# Refining an antibody against an ArsR/SmtB transcription factor

The target is an ArsR/SmtB family transcription factor from Pseudomonadota, possibly one domain of the full protein. The site, approached here by an antibody Fv, spans several helices and neighboring strands.

Target sequence: MENEDAISALGALAQGTRLDTFRLLVRHEPDGLAAGDIVRQLDVPQNTLSAHLGILARAGLVRSARHSRSIIYRVDLDGLRALTLF

Starting Fv: VH: QVQLVQSGGEVKKPGASVKVSCKASGYTDTNYSISWVRQAPGQGLEWMGWILIEIGLTNYEQKFQGRVTMTTDTSTGTAYMELRSLTSDDTAVYYCAREPYYEDDDFGSFFLFVWGQGTTVTVSS VL: DIQLTQSPDSLAVSLGERATINCKSSQSAYDEFEGINRLAWYQQKPGQPPKLLIYWASTRASGVPDRFSGSGSGTDFTLTISSLQAEDVAVYYCQQHHKQWGTFGGGTKVDIK

The two are predicted to dock like this:
């Protein structure tokens, strides 16, 4: 189970935009970023980013929370630890 | 509305493989996952794994690792689950099920909103 | 990993009376970041696939009658059918969906007394 989770996470990071998104969110811990901020900083189309965020979230690397009218994305620290100890 | 339609029931011998299909209709969106859940006669629900439709990324329950392969065909909106090296313990109804569609939030919520009708697999000599 | 224990295994309730089903998780289903409990309830009638009743511990899915309610937090959760109807005869399952995978409880069979 932990091994399969790590493999899923590595598969999720095996794409340039997803890797860049994850690294950007690491740099913005603990506050996180809204999708619009990620779009602006990485210069990617919003619908493309939304698909990538969904993949990262399903793989346990990214979490979201609603703050006011925005959804804030953060690194899932449990997912990051699983990768570093793997 | 999204519906999940599964392939028909199958009778297999021990040692064989089975491949169950699950076709989503009503949407062309591929930004979701399909979970596979089975239920042996008179038993509870047993989660087997999930697959992300768009990229084919999988996560398998440990019990099934090495025996299960989940795949997708995004051109037809079809997910597949193949279970190999069947034994009589694999006799069950196999369901596919889908998470609800959300905008850019709560992709990590894995409750199963839509269920296929189930595919009965019988493993007997 | 996470184990869900449902109680009782079976329950017989008179028509119109209240049915109470419990689900205990070996780990908290509370998601501190979103402030929700990631626990769902399903109904399965004979010969049918499961049907979602409750998600996030207490939110009723669309089309589910008001007599079904979910409560609880953390590790202890309850499904209540306030006035049992004949069509409610089924097996009920809880599911934890906090992690990347889902774990199901063993089920509770509800019958008319």
């Amino acid at each position: 189970m932990e091994n399969e989770d790590a493999i899923s996470a590595l598969g999720a990071l095996a794409q340039g935009t997803r890797l860049d998104t994850f690294r950007l969110l690491v740099r913005h811990e603990p506050d996180g970023l809204a999708a619009g901020d990620i779009v602006r900083q990485l210069d990617v189309p919003q619908n493309t980013l939304s698909a990538h965020l969904g993949i990262l979230a399903r793989a346990g690397l990214v979490r979201s929370a609603r703050h006011s009218r925005s959804i804030i994305y953060r690194v899932d620290l449990d997912g990051l630890r699983a990768l570093t100890l793997f | 509305q999204v519906q999940l339609v599964q392939s028909g029931g199958e009778v297999k011998k021990p040692g064989a493989s089975v491949k169950v299909s699950c076709k989503a209709s009503g949407y062309t969106d591929t930004n979701y996952s399909i979970s596979w859940v089975r239920q042996a006669p008179g038993q509870g629900l047993e989660w087997m794994g999930w697959i992300l439709i768009e990229i084919g990324l999988t996560n398998y329950e440990q019990k099934f690792q090495g025996r299960v392969t989940m795949t997708t065909d995004t051109s037809t909106g079809t997910a597949y689950m193949e279970l190999r090296s069947l034994t009589s313990d694999d006799t069950a109804v196999y369901y596919c099920a889908r998470e609800p569609y959300y905008e850019d939030d709560d992709f990590g919520s894995f409750f199963l909103f839509v269920w296929g009708q189930g595919t009965t697999v019988t493993v007997s000599s | 990993d996470i184990q869900l224990t449902q109680s009782p295994d079976s329950l017989a309730v008179s028509l119109g009376e209240r049915a109470t089903i419990n689900c205990k998780s070996s780990q908290s289903a509370y998601d501190e970041f979103e402030g929700i409990n990631r626990l769902a309830w399903y109904q399965q009638k004979p010969g049918q696939p499961p049907k979602l009743l409750i998600y996030w511990a207490s939110t009723r899915a669309s089309g589910v009658p008001d007599r079904f309610s979910g409560s609880g937090s953390g590790t202890d959760f309850t499904l209540t059918i306030s006035s049992l109807q004949a069509e409610d005869v089924a097996v009920y399952y809880c599911q934890q969906h906090h992690k990347q995978w889902g774990t199901f409880g063993g089920g509770t069979k509800v019958d008319i007394k």

All structures and outcomes here are computed predictions, untested by experiment. H: and L: mark the antibody's heavy and light chains, and unprefixed residues belong to the target. Numbering is sequential along each chain, with no antibody scheme applied. Each variant is built on and compared with the reference, the best design so far.

## Variant 1

Problem: H:Asn59, in CDR-H2, hydrogen-bonds to Asp5 and Ser8. How does H:Asn59Lys fare?

Solution: It is strongly disfavored by the calculation, which finds no reliable binding arrangement. Lysine could complement Asp5 in charge, but may be too long to reproduce asparagine's hydrogen bonds.

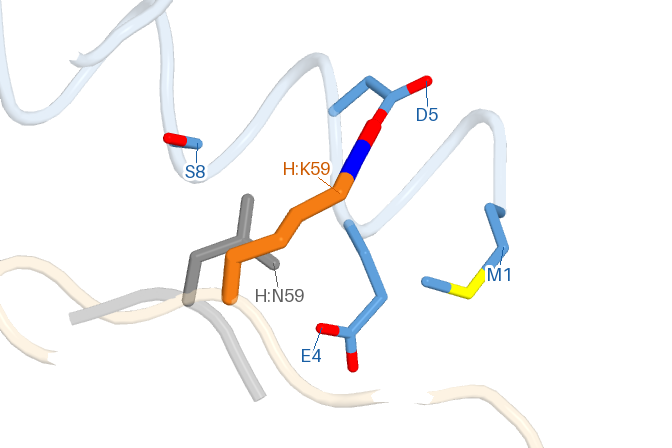
H:Asn59Lys, with the old side chain gray, the new one orange, and target residues Met1, Glu4, Asp5 and Ser8 blue. The close-ups each come from a single predicted structure, whose polar contacts are dashed; the text follows the consensus of the predictions, so the two can differ.

## Variant 2

Problem: H:Gly108, in CDR-H3, has no lasting contact, while L:Trp101, in CDR-L3, rests on Met1. What follows from H:Gly108Tyr with L:Trp101Arg?

Solution: The pair is favored and becomes the reference. H:Tyr108 lies along Val62, Arg63 and Ser64, hydrogen-bonding to the backbone of Arg63 and Ser64. L:Arg101 bonds to Met1's backbone and forms a salt bridge with Asp5. Either added packing or charge pairing could be responsible.

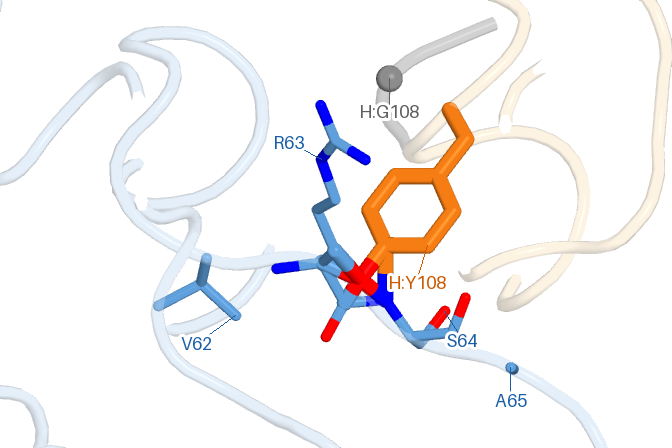
H:Gly108Tyr beside Val62, Arg63, Ser64 and Ala65.

## Variant 3

Problem: H:Asn59 now hydrogen-bonds to Asp5. What does H:Asn59Arg do?

Solution: The calculation disfavors it. The arginine meets Glu4 and pairs with Asp5, but L:Arg101 loses its own Asp5 bridge and H:Tyr60 its backbone bond to Glu4. The longer side chain seems to gain contacts at its neighbors' expense.

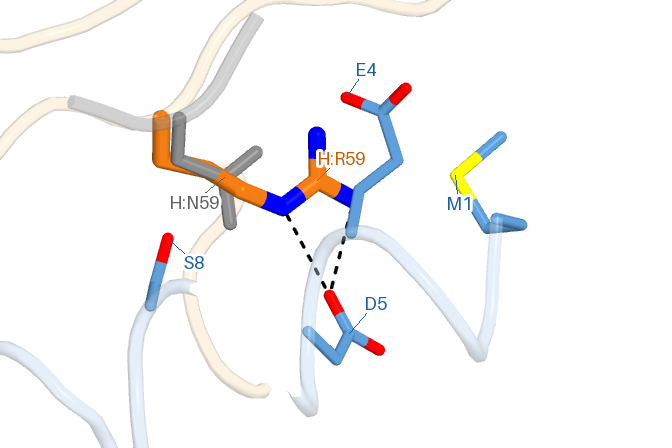
H:Asn59Arg near Glu4, Asp5 and Ser8.

## Variant 4

Problem: H:Phe107, in CDR-H3, touches Gly54, Ala57 and Tyr73. L:Gln100, in CDR-L3, lies against Asp5 and Ala59 and bonds to their backbones. How do H:Phe107Ile and L:Gln100Ile compare?

Solution: Together they are favored, and both enter the reference. H:Ile107 only grazes Ser64 and Ala65, while L:Ile100 stays against Asp5 and Ala59 and bonds through its backbone to Arg58. H:Tyr108 gains a hydrogen bond to Gly54's backbone, and H:Ser33 one to Arg58. The loops may settle better, though neither mutation can be credited alone.

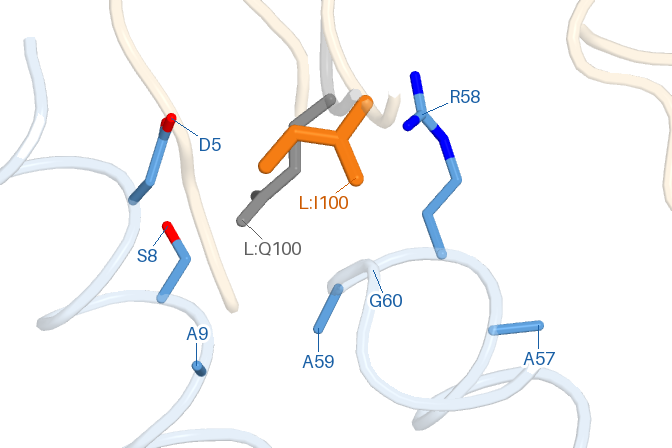
L:Gln100Ile among Asp5, Arg58 and Ala59.

## Variant 5

Problem: H:Leu57, in CDR-H2, covers Ser8, Gly11 and Ala12. What happens with H:Leu57Lys?

Solution: This variant is strongly disfavored, and no convincing complex emerges. These small helical residues offer a largely nonpolar surface, where lysine would probably bury its charge without a partner.

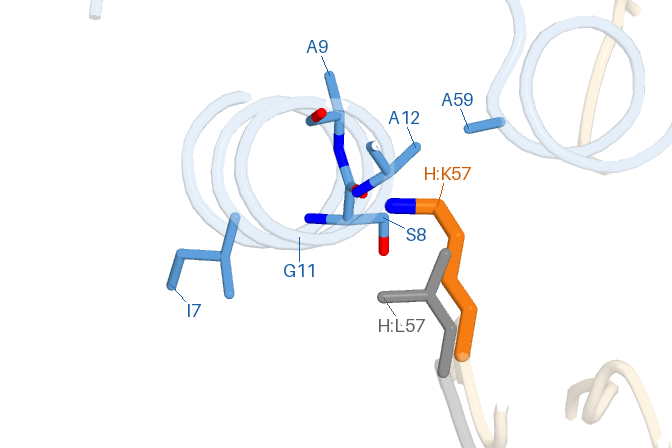
H:Leu57Lys laid onto the earlier design's pose, by Ser8, Gly11 and Ala12.

## Variant 6

Problem: H:Ser33, in CDR-H1, hydrogen-bonds to Arg58, and H:Ile107 brushes Ser64 and Ala65. What comes of H:Ser33Asp plus H:Ile107Phe?

Solution: The calculation disfavors the combination. H:Asp33 forms a salt bridge with Arg58, but H:Glu99 loses its packing there, and H:Phe107 finds no stable contact. A second acid may compete for the arginine, although its effect is not isolated.

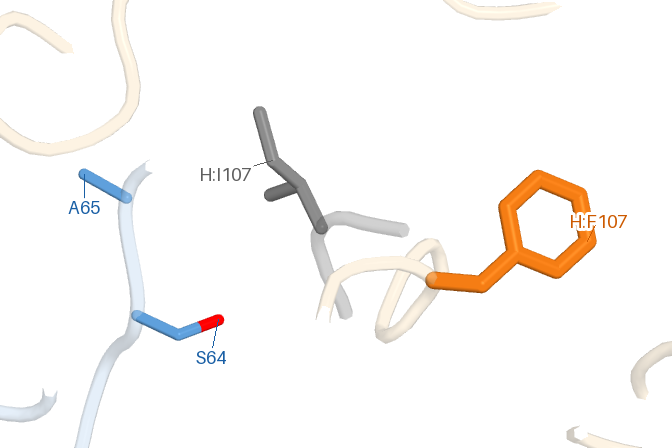
H:Ile107Phe with Ser64 and Ala65.

## Variant 7

Problem: H:Asn59 bonds to Asp5 and Ser8, while L:Arg101 touches Met1 and pairs with Asp5. How do H:Asn59His and L:Arg101Glu fare?

Solution: They are disfavored. Histidine keeps the Ser8 bond but merely rests against Glu4 and Asp5. L:Glu101 puts negative charge near Asp5, plausibly turning attraction into repulsion, though both mutations may contribute.

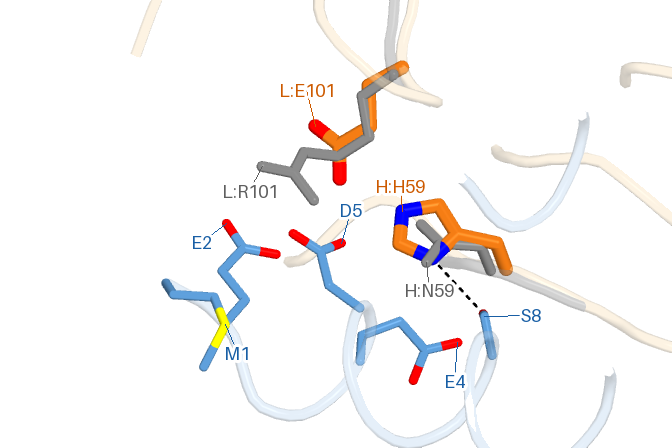
H:Asn59His and L:Arg101Glu around Met1, Glu4, Asp5 and Ser8.

## Variant 8

Problem: H:Glu99, in CDR-H3, lies against Arg58 in a salt bridge. L:Ile100 contacts Asp5, Ala59 and, through its backbone, Arg58. What results from H:Glu99Asp with L:Ile100Pro?

Solution: The calculation disfavors this pair. The salt bridge and backbone bond survive, but both positions lose their packing, suggesting that close fit matters alongside polar links.

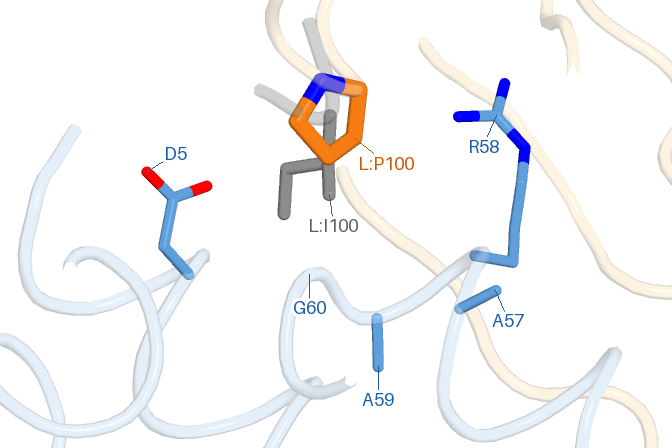
L:Ile100Pro near Asp5, Arg58 and Ala59.

## Variant 9

Problem: L:Glu34, in CDR-L1, sits against Ser64 and Ala65. What does L:Glu34Ser do?

Solution: Serine is favored and joins the reference. It keeps the Ala65 contact, and H:Asp106 gains a backbone bond to Ser64, while H:Tyr108 loses its bond to Gly54. A small neutral residue may let the acidic CDR-H3 approach this strand more easily.

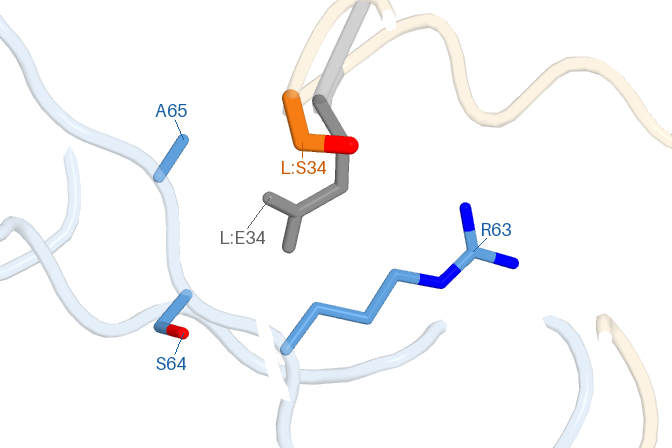
L:Glu34Ser beside Arg63, Ser64 and Ala65.

## Variant 10

Problem: H:Asn59 bonds to Asp5 and Ser8, and H:Tyr108 now nestles among Leu53, Gly54, Ala57, Ser64 and Tyr73. What about H:Asn59Arg with H:Tyr108Gly?

Solution: The variant is disfavored. Arginine again pairs with Asp5 while the L:Arg101 bridge and H:Tyr60 bond disappear, and glycine gives up the tyrosine's contacts. Both losses could matter, but the arginine was already disfavored alone.

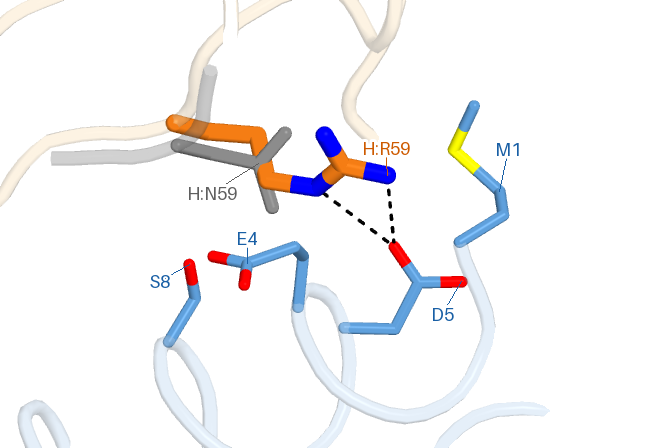
H:Asn59Arg with Met1, Glu4, Asp5 and Ser8.

## Variant 11

Problem: In CDR-H3, H:Ile107 grazes Ser64 and H:Phe110 leans on Arg58. How do H:Ile107His and H:Phe110Tyr compare?

Solution: The calculation is about indifferent, so the reference stands. Histidine remains marginal, while H:Tyr110 adds bonds to the backbone of Ala57 and Arg58. Lost packing, including that of H:Tyr108 on Leu53, may offset the gain.

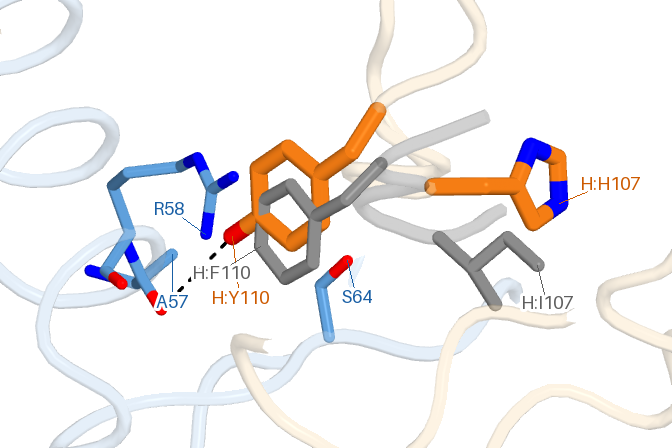
H:Phe110Tyr and H:Ile107His near Ala57, Arg58 and Ser64.

## Variant 12

Problem: H:Ile107 scarcely reaches Ser64. What follows from H:Ile107Gln?

Solution: It is neither favored nor disfavored, and is not kept. Glutamine hydrogen-bonds to Ser64 while H:Tyr108 leaves Leu53, possibly an even trade.

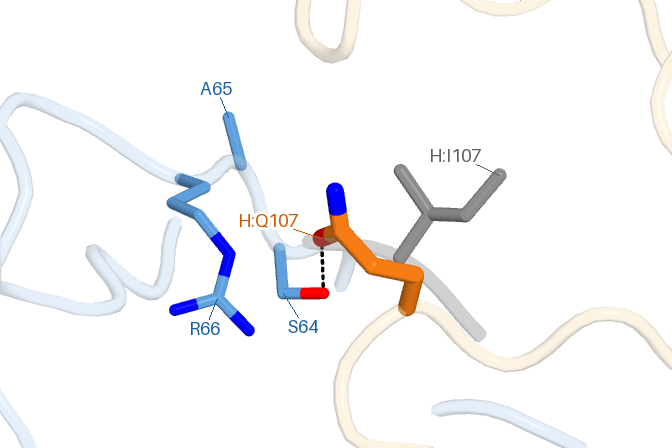
H:Ile107Gln beside Ser64, Ala65 and Arg66.

## Variant 13

Problem: H:Ser35, in CDR-H1, lightly touches Arg58, and L:Asp31, in CDR-L1, forms a salt bridge with Arg63. How do H:Ser35Asn and L:Asp31Arg fare?

Solution: The calculation strongly disfavors them and cannot place the antibody reliably. Repulsion between L:Arg31 and Arg63 is a likely cause, though H:Asn35 could also crowd Arg58.

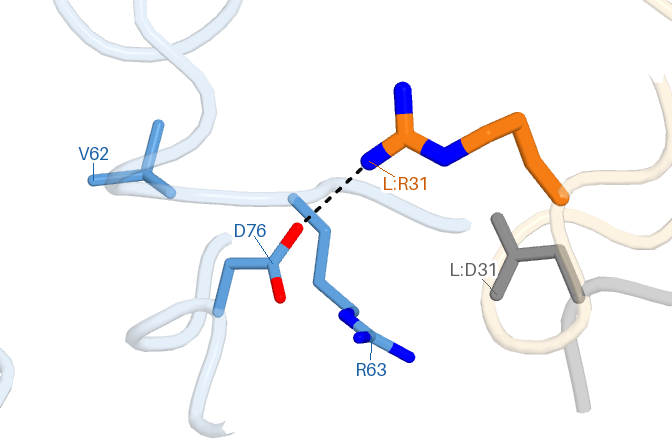
L:Asp31Arg with Val62, Arg63 and Asp76.

## Variant 14

Problem: L:Glu32, in CDR-L1, just brushes Arg63. What does L:Glu32Pro do?

Solution: It comes out about level, leaving the reference unchanged. Proline makes no lasting contact, and some packing on Leu53 and Asp5 is lost elsewhere. The glutamate probably contributes little.

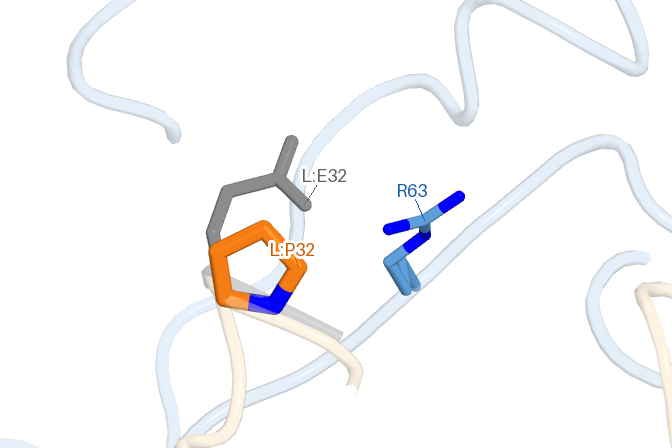
L:Glu32Pro near Arg63.

## Variant 15

Problem: H:Tyr108 fills the patch around Leu53, Ala57 and Tyr73, while L:Ile100 contacts Asp5, Arg58 and Ala59. What comes of H:Tyr108Ser with L:Ile100Tyr?

Solution: This pair is strongly disfavored. Serine only skims Ala57. L:Tyr100 extends to Gly60 and bonds to Ala59's backbone, while L:Lys99 trades its Asp78 salt bridge for a backbone bond to Arg58. Lost CDR-H3 packing and a crowded CDR-L3 are both possible causes.

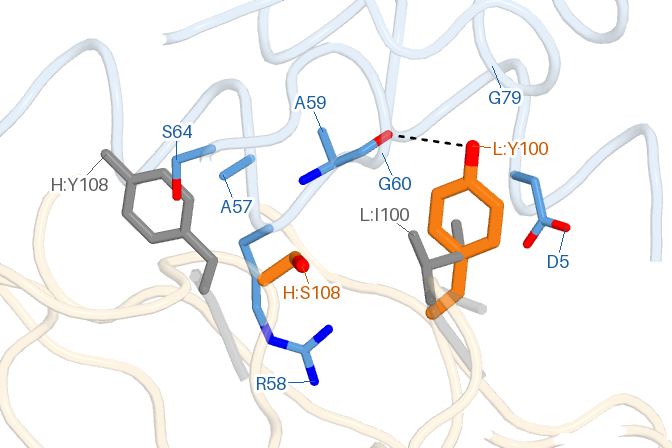
L:Ile100Tyr and H:Tyr108Ser among Asp5, Ala57, Ala59, Gly60 and Ser64.

## Variant 16

Problem: H:Asp106, in CDR-H3, pairs with Arg66 and bonds through its backbone to Ser64. H:Tyr108 occupies the Leu53 patch. How do H:Asp106Gly and H:Tyr108Phe compare?

Solution: The calculation shows no clear preference, and neither is kept. Phenylalanine preserves the ring's packing and glycine the backbone bond, while H:Ile107 now meets Arg66. The hydroxyl and salt bridge appear dispensable in this combination.

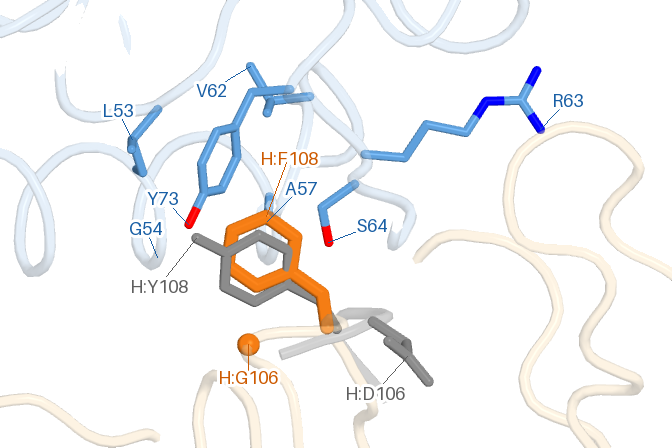
H:Tyr108Phe and H:Asp106Gly with Leu53, Ala57, Ser64 and Tyr73.

## Variant 17

Problem: H:Asn31, in CDR-H1, rests on Ala51, and H:Tyr108 on the Leu53 patch. What results from H:Asn31Asp with H:Tyr108Ser?

Solution: The result is roughly a tie, so the reference stays. Both new residues make only glancing contact, but H:Ile107 takes over Leu53 and Ala57 and makes a backbone bond to Ser64. This apparent compensation suggests that serine alone does not explain variant 15.

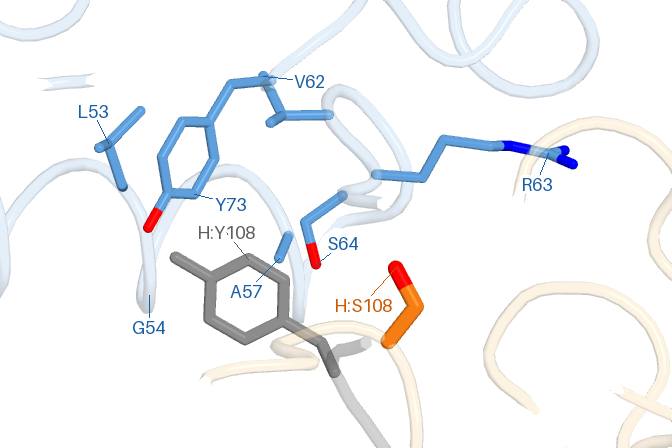
H:Tyr108Ser near Leu53, Ala57, Ser64 and Tyr73.

## Variant 18

Problem: H:Asn31 touches Ala51, and H:Ile107 grazes Ser64. What happens with H:Asn31Ser and H:Ile107Phe?

Solution: The pair is neither favored nor disfavored, and is not adopted. Serine lets go of Ala51. Phenylalanine covers Gly54 and Ala57 as H:Tyr108 loses Leu53 and Gly54, so the rings may compete for one surface.

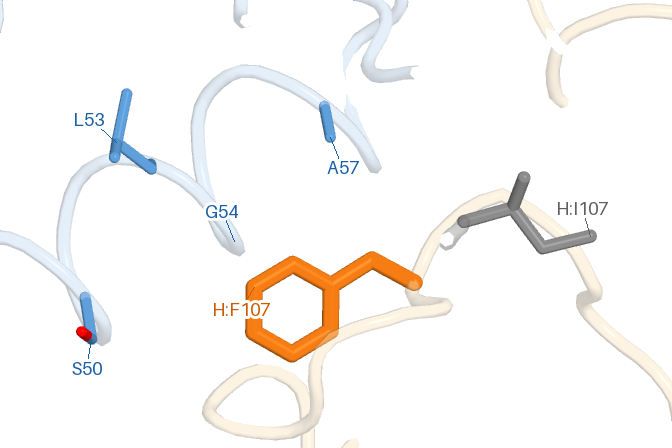
H:Ile107Phe by Leu53, Gly54 and Ala57, with the old binder laid onto the new pose.

## The resulting design

Variant 9 is the best overall, strongly favored over the start and with a confidently predicted interface. It carries H:Phe107Ile, H:Gly108Tyr, L:Glu34Ser, L:Gln100Ile and L:Trp101Arg.

Final Fv: VH: QVQLVQSGGEVKKPGASVKVSCKASGYTDTNYSISWVRQAPGQGLEWMGWILIEIGLTNYEQKFQGRVTMTTDTSTGTAYMELRSLTSDDTAVYYCAREPYYEDDDIYSFFLFVWGQGTTVTVSS VL: DIQLTQSPDSLAVSLGERATINCKSSQSAYDEFSGINRLAWYQQKPGQPPKLLIYWASTRASGVPDRFSGSGSGTDFTLTISSLQAEDVAVYYCQQHHKIRGTFGGGTKVDIK

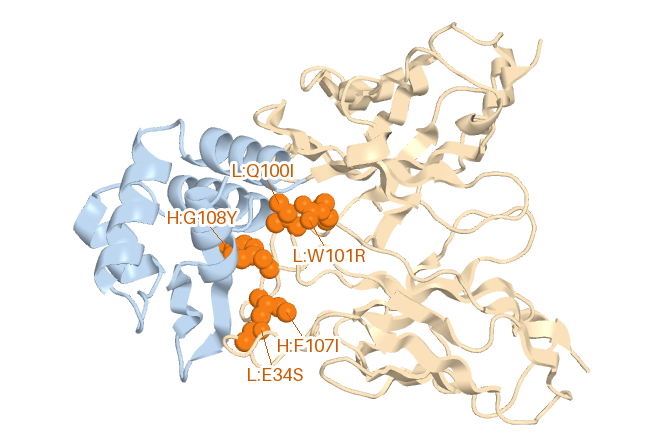
The final complex, with the target pale blue, the binder pale orange and side chains that differ from the start as orange spheres.

## What this target wants

Along the target's first helix, the predictions favor nonpolar H:Leu57 over Gly11 and Ala12, short polar H:Asn59 at Asp5 and Ser8, and positive L:Arg101 beside Asp5. Favored designs surround Arg58 with H:Trp50, H:Leu52 and H:Phe110 for packing, H:Ser33 for hydrogen bonding and H:Glu99 for charge, with aliphatic L:Ile100 on neighboring Ala59.

On the strands, they favor acidic L:Asp31 at Arg63 and small L:Ser34 at Ala65. The Leu53 and Ala57 patch seems to suit a hydrophobic group, either a ring at H:108 or isoleucine at H:107. With that ring present, H:107 tolerates varied side chains, and H:31 and L:32 also appear permissive.

The predictions argue against lysine at H:57 and long positive residues at H:59. Paired mutations caution, less directly, against reversing the charge at L:31 or L:101, adding a second acid beside Arg58, shortening H:Glu99, or placing proline or tyrosine at L:100. An extra hydrogen bond or salt bridge does not ensure better predicted binding when neighboring contacts are lost.